# Fitting a nanobody to yeast sister chromatid cohesion protein 1

This site on *Saccharomyces cerevisiae* sister chromatid cohesion protein 1 posed a mixed chemical problem: aromatic and aliphatic side chains lay beside basic residues and polar loops. A binder had to cover the greasy surface without stranding charges or hydrogen-bonding groups.

Target sequence: MASKAIVQMAKILRKELSEEKEVIFTDVLKSQANTEPENITKREASRGFFDILSLATEGCIGLSQTEAFGNIKIDAKPALFERFI

Starting nanobody: QVQLQESGGGLVQAGGSLRLSCAASGSTSNIIVMGWYRQAPGKEREFVAGISSDGDTIYADSVKGRFTISRDNDTVYLQMNSLKPEDTAVYYCAAFVLGSGRSRNVFRYWGQGTQVTVSS

The two are predicted to dock like this:
């Protein structure tokens, strides 16, 4: 079911996506870790990205990547603002 | 930098089972998530299952209870049971790799895909 980590990620995304139509995953990771990107551990990145995938499967966000090796972009779906409150 | 090779696809009757494998090679130390996507004719590629480096798993609702993802080092498997015609698609392995640069970008690599066909 919903973990504390997925609920926290949803809270971050609601804040970030209330002001922007889409965000880049690495910027979300910075907000979650509250640190500079180079100080984010592999474990933190793995956890954060897994939580993003979990939210996507729940229909709360969309994930997109326009280039083969480009940034992963996140956009909101209505459920993000209705679930995991 | 990361190469993915899928195997195990094929033709199976509805209700049957298949097991897909995906071996990752190359610069694999920074893979943070591996998983499976699928694409049916005329549809967009959709997420099927994922597994984190810590072994946590997640599934699309359409496959929960029927598919199981597992991992052994840099090889991931997808056990597909109780297959339905709707599961017919090309299945793609994906690996998400944390970049070594200061930006900490995540890169997504795709395999070439393996066809799964479920006959009624």

All structures and binding changes were computed, and none was confirmed by measurement. Numbering ran sequentially along each chain, and residues not labelled as the target's belong to the binder. Each candidate was made from and compared with the reference, the best design so far; mutations carried forward only where stated.

## S52N/T57L

In CDR2, S52 rested against target F50, which binder T57 only grazed. With S52N/T57L introduced, predicted affinity rose, and this candidate became the reference.

Both new residues met target F50 much as before. Elsewhere, framework F47 gained target L53 while V33 lost it. The contacts did not clearly explain the gain, and neither mutation was isolated.

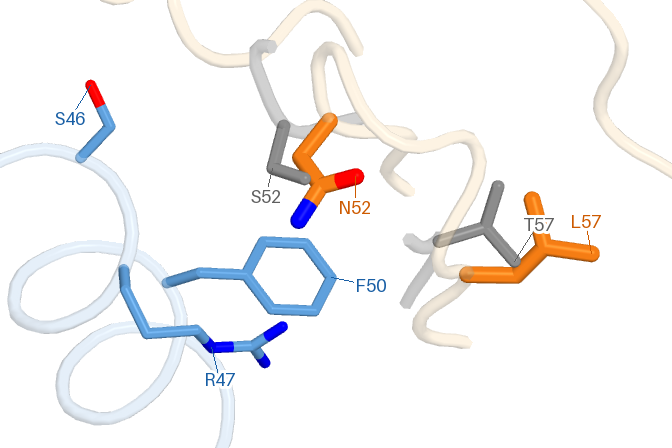
S52N/T57L beside target S46, R47 and F50, with old side chains gray, new ones orange and target residues blue. Each close-up shows one of several predicted models, with close polar atoms joined by dashes; some don't hold up in repeat predictions, and the text doesn't count them.

## F96I

F96 in CDR3 lay against target F49 and L53. Under F96I, computed affinity went down.

I96 kept target F49 but lost L53, suggesting that the smaller side chain covered less of this hydrophobic patch.

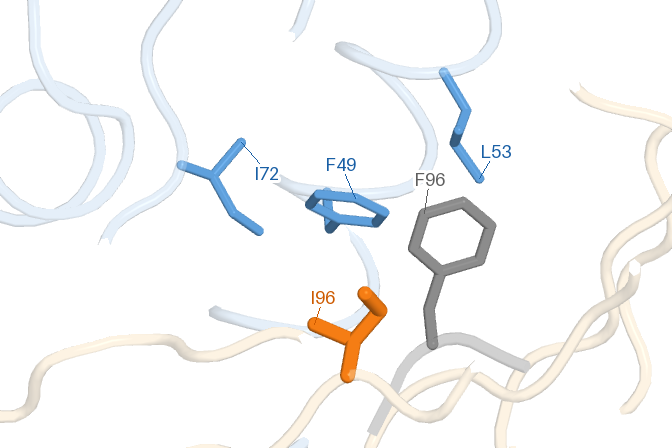
F96I with target F49, L53 and I72.

## D56K/L98Q

D56 in CDR2 formed a salt bridge with target R47 and touched F50; L98 in CDR3 leaned on target K42 and A45. With D56K/L98Q, predicted binding weakened sharply.

No reliable binding geometry emerged. Lysine may have repelled the target arginine, and glutamine may have spoiled a nonpolar contact.

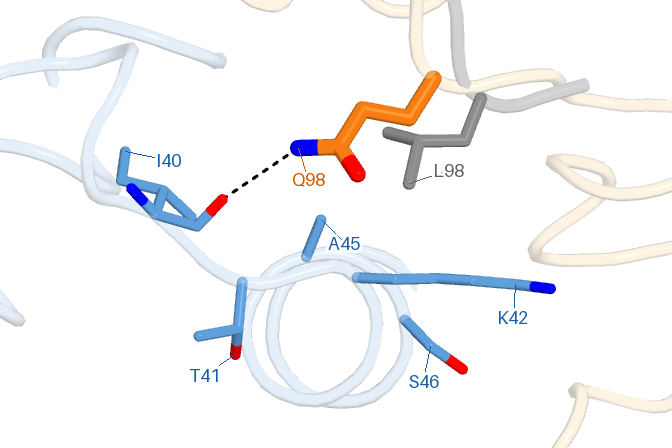
L98Q with target I40, T41, K42, A45 and S46.

## F96I/Y109L

In CDR3, F96 contacted target F49 and L53, and Y109 met target F69. With F96I/Y109L introduced, modelled affinity rose, making this the reference.

I96 retained target F49, and L109 packed against target F69. Since F96I alone had fared worse, Y109L accounted for the recovery in that background, perhaps because leucine fitted the loop more comfortably. Whether it needed I96 remained untested.

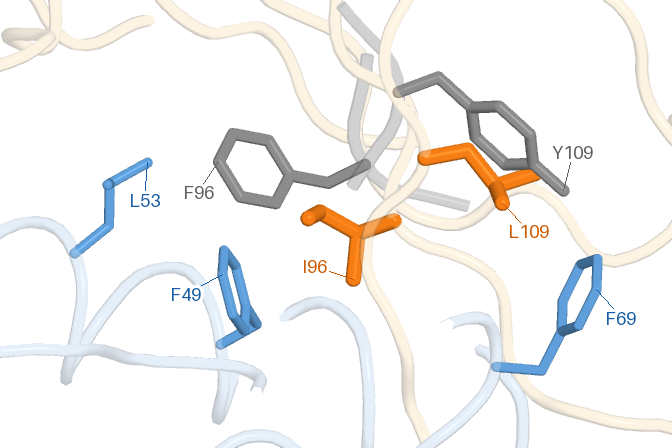
F96I/Y109L with target F49, L53 and F69.

## L57V

L57 in CDR2 only brushed target F50. Under L57V, predicted affinity held steady.

Valine was equally peripheral, which probably explained the indifference.

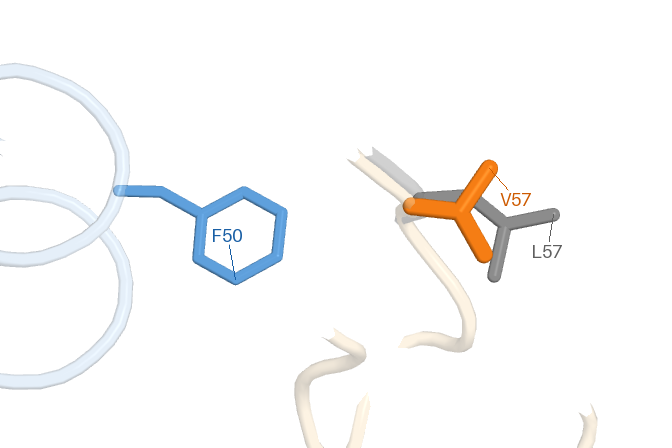
L57V beside target F50.

## G50R/D54N

In CDR2, G50 scarcely reached target F50, while D54 formed salt bridges with target R43 and R47. With G50R/D54N, computed binding weakened greatly.

The binder could not be placed with confidence. Crowding by arginine and loss of the acidic charge were both plausible causes.

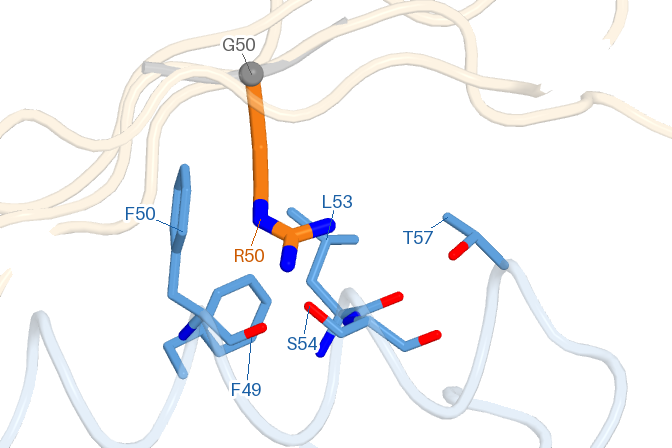
G50R laid onto the earlier design's pose, with target F49, F50, L53, S54 and T57.

## N52Q/I58W

N52 touched target F50, and its CDR2 neighbour I58 spanned target F50, L53 and S54. With N52Q/I58W introduced, predicted affinity fell steeply.

Q52 added target S46, but W58 lost target L53, and the backbone hydrogen bond between I32 and target S46 disappeared. The extra bulk may have unsettled the fit along the helix.

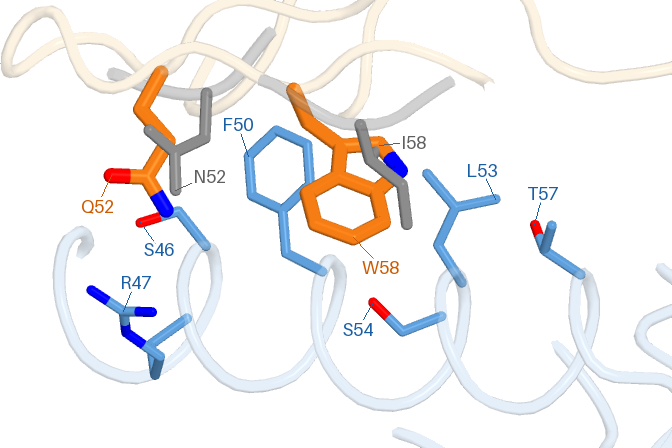
N52Q/I58W with target S46, F50, L53 and S54.

## G50N/F107Y

G50 in CDR2 grazed target F50, and F107 in CDR3 rested on target F69. Under G50N/F107Y, modelled affinity went down.

N50 reached target L53, Y107 kept target F69, and I58 lost target S54. Each mutation put a polar group near hydrophobic surface, so either might have carried a desolvation cost.

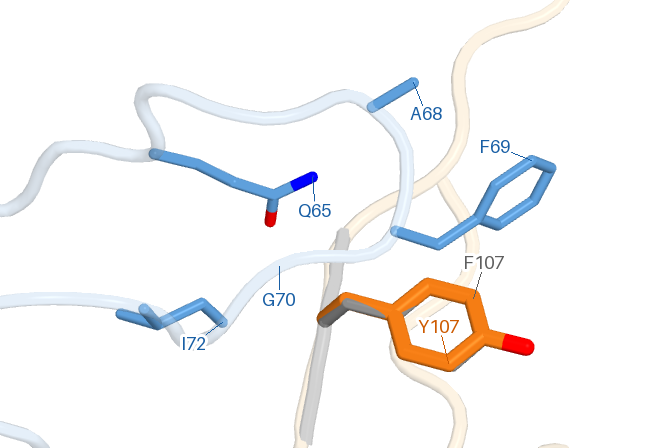
F107Y with target Q65, A68, F69, G70 and I72.

## R108Q

R108 in CDR3 shared a backbone hydrogen bond with target Q65. With R108Q, binding was predicted to weaken markedly.

Q108 kept that bond and added target I72. However, N105 lost its bond to the backbone of target F69, and V106 exchanged packing on target T26 for a hydrogen bond. Arginine may have supported the loop's arrangement, though the contacts did not fully explain so large a loss.

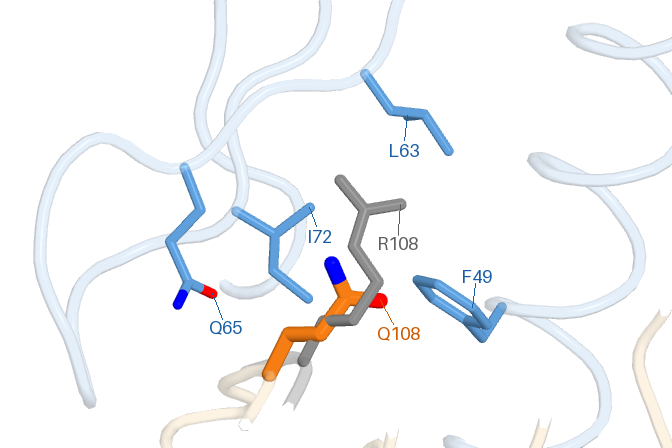
R108Q with target F49, L63, Q65 and I72.

## D54E/L109N

D54 in CDR2 paired with target R43 and R47; L109 in CDR3 covered target F69. With D54E/L109N introduced, computed affinity fell.

E54 preserved the salt bridges, whereas N109 hardly reached target F69 and V106 lost target T26. Reduced packing seemed the likelier cause, although the mutations were not separated.

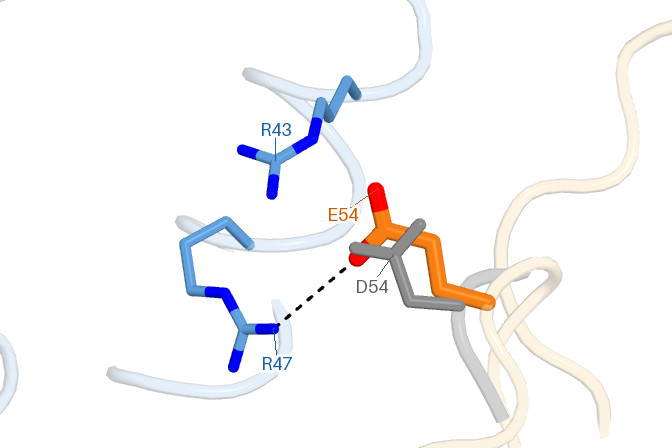
D54E with target R43 and R47.

## L98R

L98 in CDR3 sat against target K42 and A45. Under L98R, predicted affinity went down sharply.

The binder adopted a different pose, with R98 salt-bridged to target E58. A positive charge probably suited the original spot beside lysine poorly, and the new ion pair did not compensate.

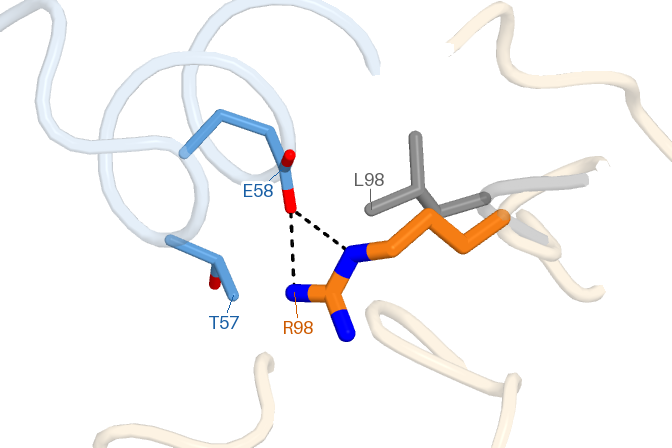
L98R with target T57 and E58, the old binder laid onto the new pose.

## I58T/L98A

I58 in CDR2 contacted target F50, L53 and S54, and L98 in CDR3 met target K42 and A45. With I58T/L98A, modelled binding weakened severely.

T58 lost target S54, and A98 merely skimmed target K42. Both shorter side chains presumably buried less nonpolar surface.

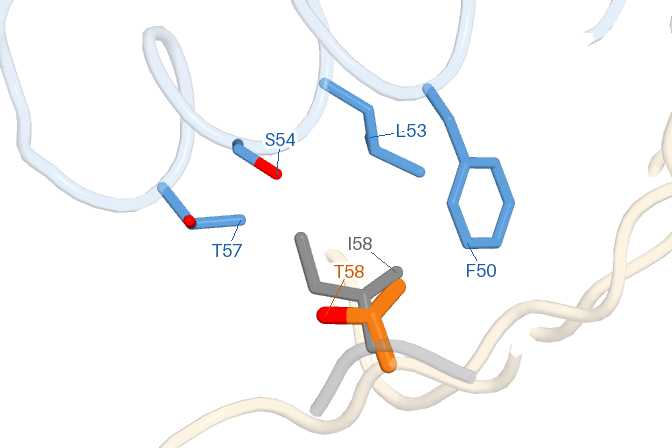
I58T with target F50, L53, S54 and T57.

## F107N/R108H

In CDR3, F107 lay on target F69, and R108 made a backbone hydrogen bond with target Q65. With F107N/R108H introduced, predicted affinity fell a long way.

N107 touched target F69 and G70, and H108 bonded to target Q65 and F69. Yet N105 and V106 lost the same contacts as under R108Q, consistent with arginine organising the loop. Removing the aromatic ring may also have mattered.

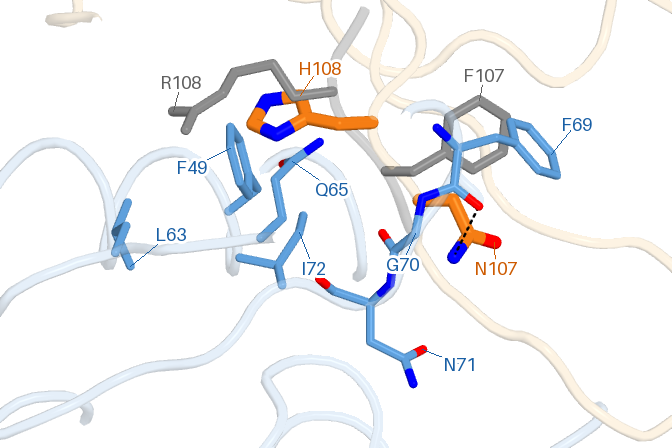
F107N/R108H with target Q65, F69, G70 and I72.

## V106Q/L109Y

In CDR3, V106 nestled against target F25 and T26, and L109 against target F69. Under V106Q/L109Y, computed affinity dropped steeply.

Q106 kept only target F25, Y109 still met target F69, and N105 lost its bond to that residue's backbone. A polar group on a hydrophobic patch and reversal of the helpful Y109L could both have contributed.

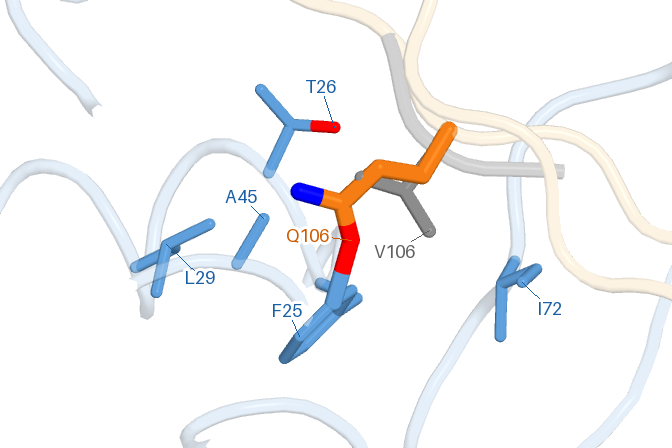
V106Q with target F25, T26, L29, A45 and I72.

## L98A/F107L

L98 contacted target K42 and A45, while F107, further along CDR3, touched target F69. With L98A/F107L, predicted binding weakened.

L107 spread over target F69, G70 and N71, but A98 scarcely reached target K42, and hydrogen bonds rearranged elsewhere. Every replacement of L98 had accompanied a loss, suggesting that its size and nonpolar character both mattered.

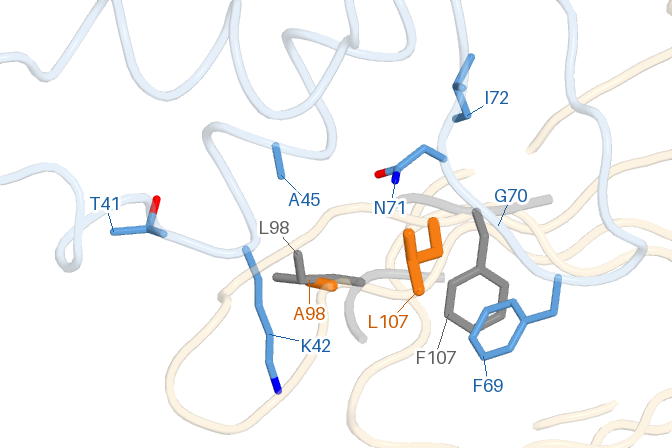
L98A/F107L with target K42, A45, F69, G70 and N71.

## L57I

L57 in CDR2 lay at the fringe of target F50. With L57I introduced, modelled affinity held steady.

Isoleucine made the same glancing contact, so aliphatic shape apparently mattered little here.

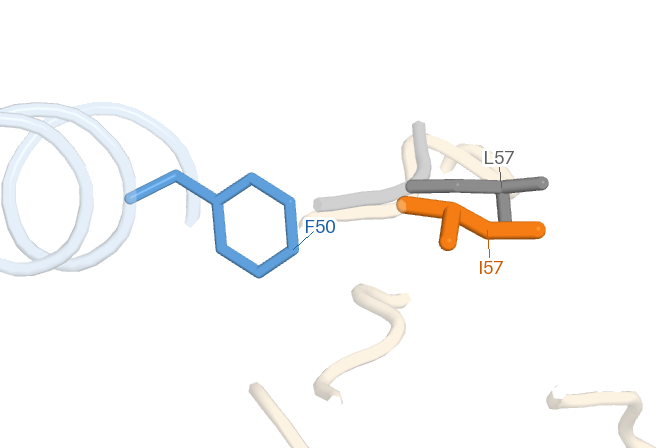
L57I beside target F50.

## S103E

S103 in CDR3 lightly brushed target P37. Under S103E, expected affinity stayed about level.

Glutamate made no more contact, and its charge probably remained in solvent.

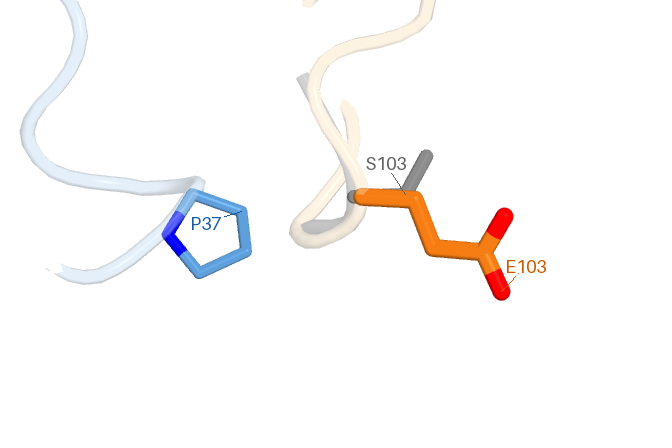
S103E beside target P37.

## V33L

V33 in CDR1 touched target F49 and F50. With V33L, predicted binding improved, and the candidate became the reference.

L33 contacted target F49 and L53, I58 regained target T57, and N52 lost target F50. The longer side chain probably filled the space over the hydrophobic helix face better.

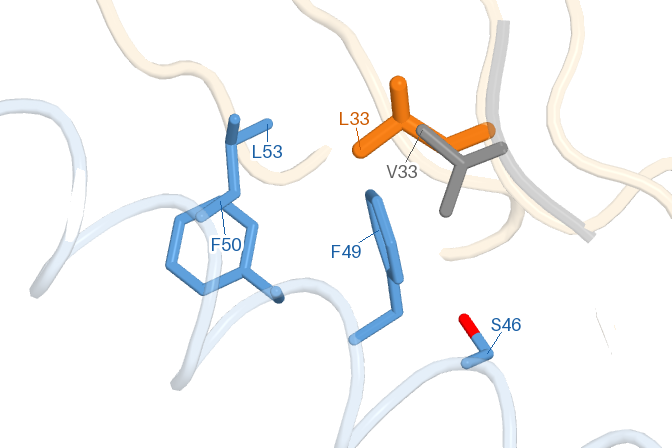
V33L with target S46, F49, F50 and L53.

## V33L/S52N/T57L/F96I/Y109L

The best design combined these mutations. It was predicted to bind far better than the start, with a confidently modelled interface.

Final sequence: QVQLQESGGGLVQAGGSLRLSCAASGSTSNIILMGWYRQAPGKEREFVAGINSDGDLIYADSVKGRFTISRDNDTVYLQMNSLKPEDTAVYYCAAIVLGSGRSRNVFRLWGQGTQVTVSS

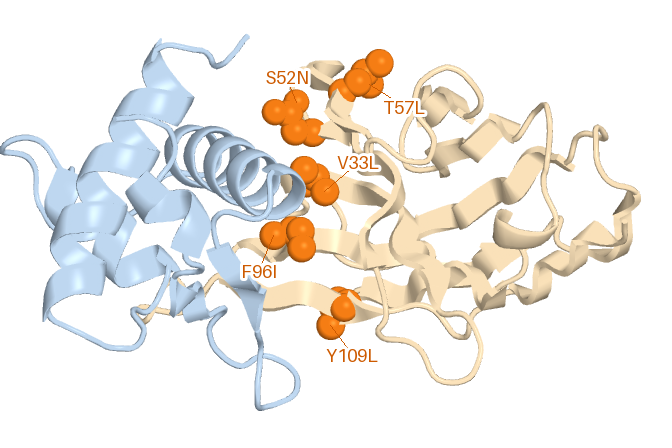
The final complex, with the target pale blue, the binder pale orange and side chains differing from the start as orange spheres.

The predictions favored medium-sized aliphatic residues over the target helix bearing F49, F50 and L53. Binder L33, I58 and I96 filled that role alongside framework F47, although I96 was favored only together with L109. They also favored L98 against target K42 and A45, V106 against target F25 and T26, and F107 and L109 around target F69.

Among polar residues, the predictions supported keeping R108 and the N105 bond to the target backbone. Acidic residues at binder positions 54 and 56, near target R43 and R47, seemed prudent, but that evidence came from paired mutations, and their salt bridges were not among the final contacts. Binder positions 57 and 103 tolerated the single mutations tried.

The predictions argued against charging, shortening or adding polarity to L98. Less directly, paired mutations counted against enlarging binder G50, putting tryptophan or threonine at 58, and placing polar amides at 106, 107 or 109.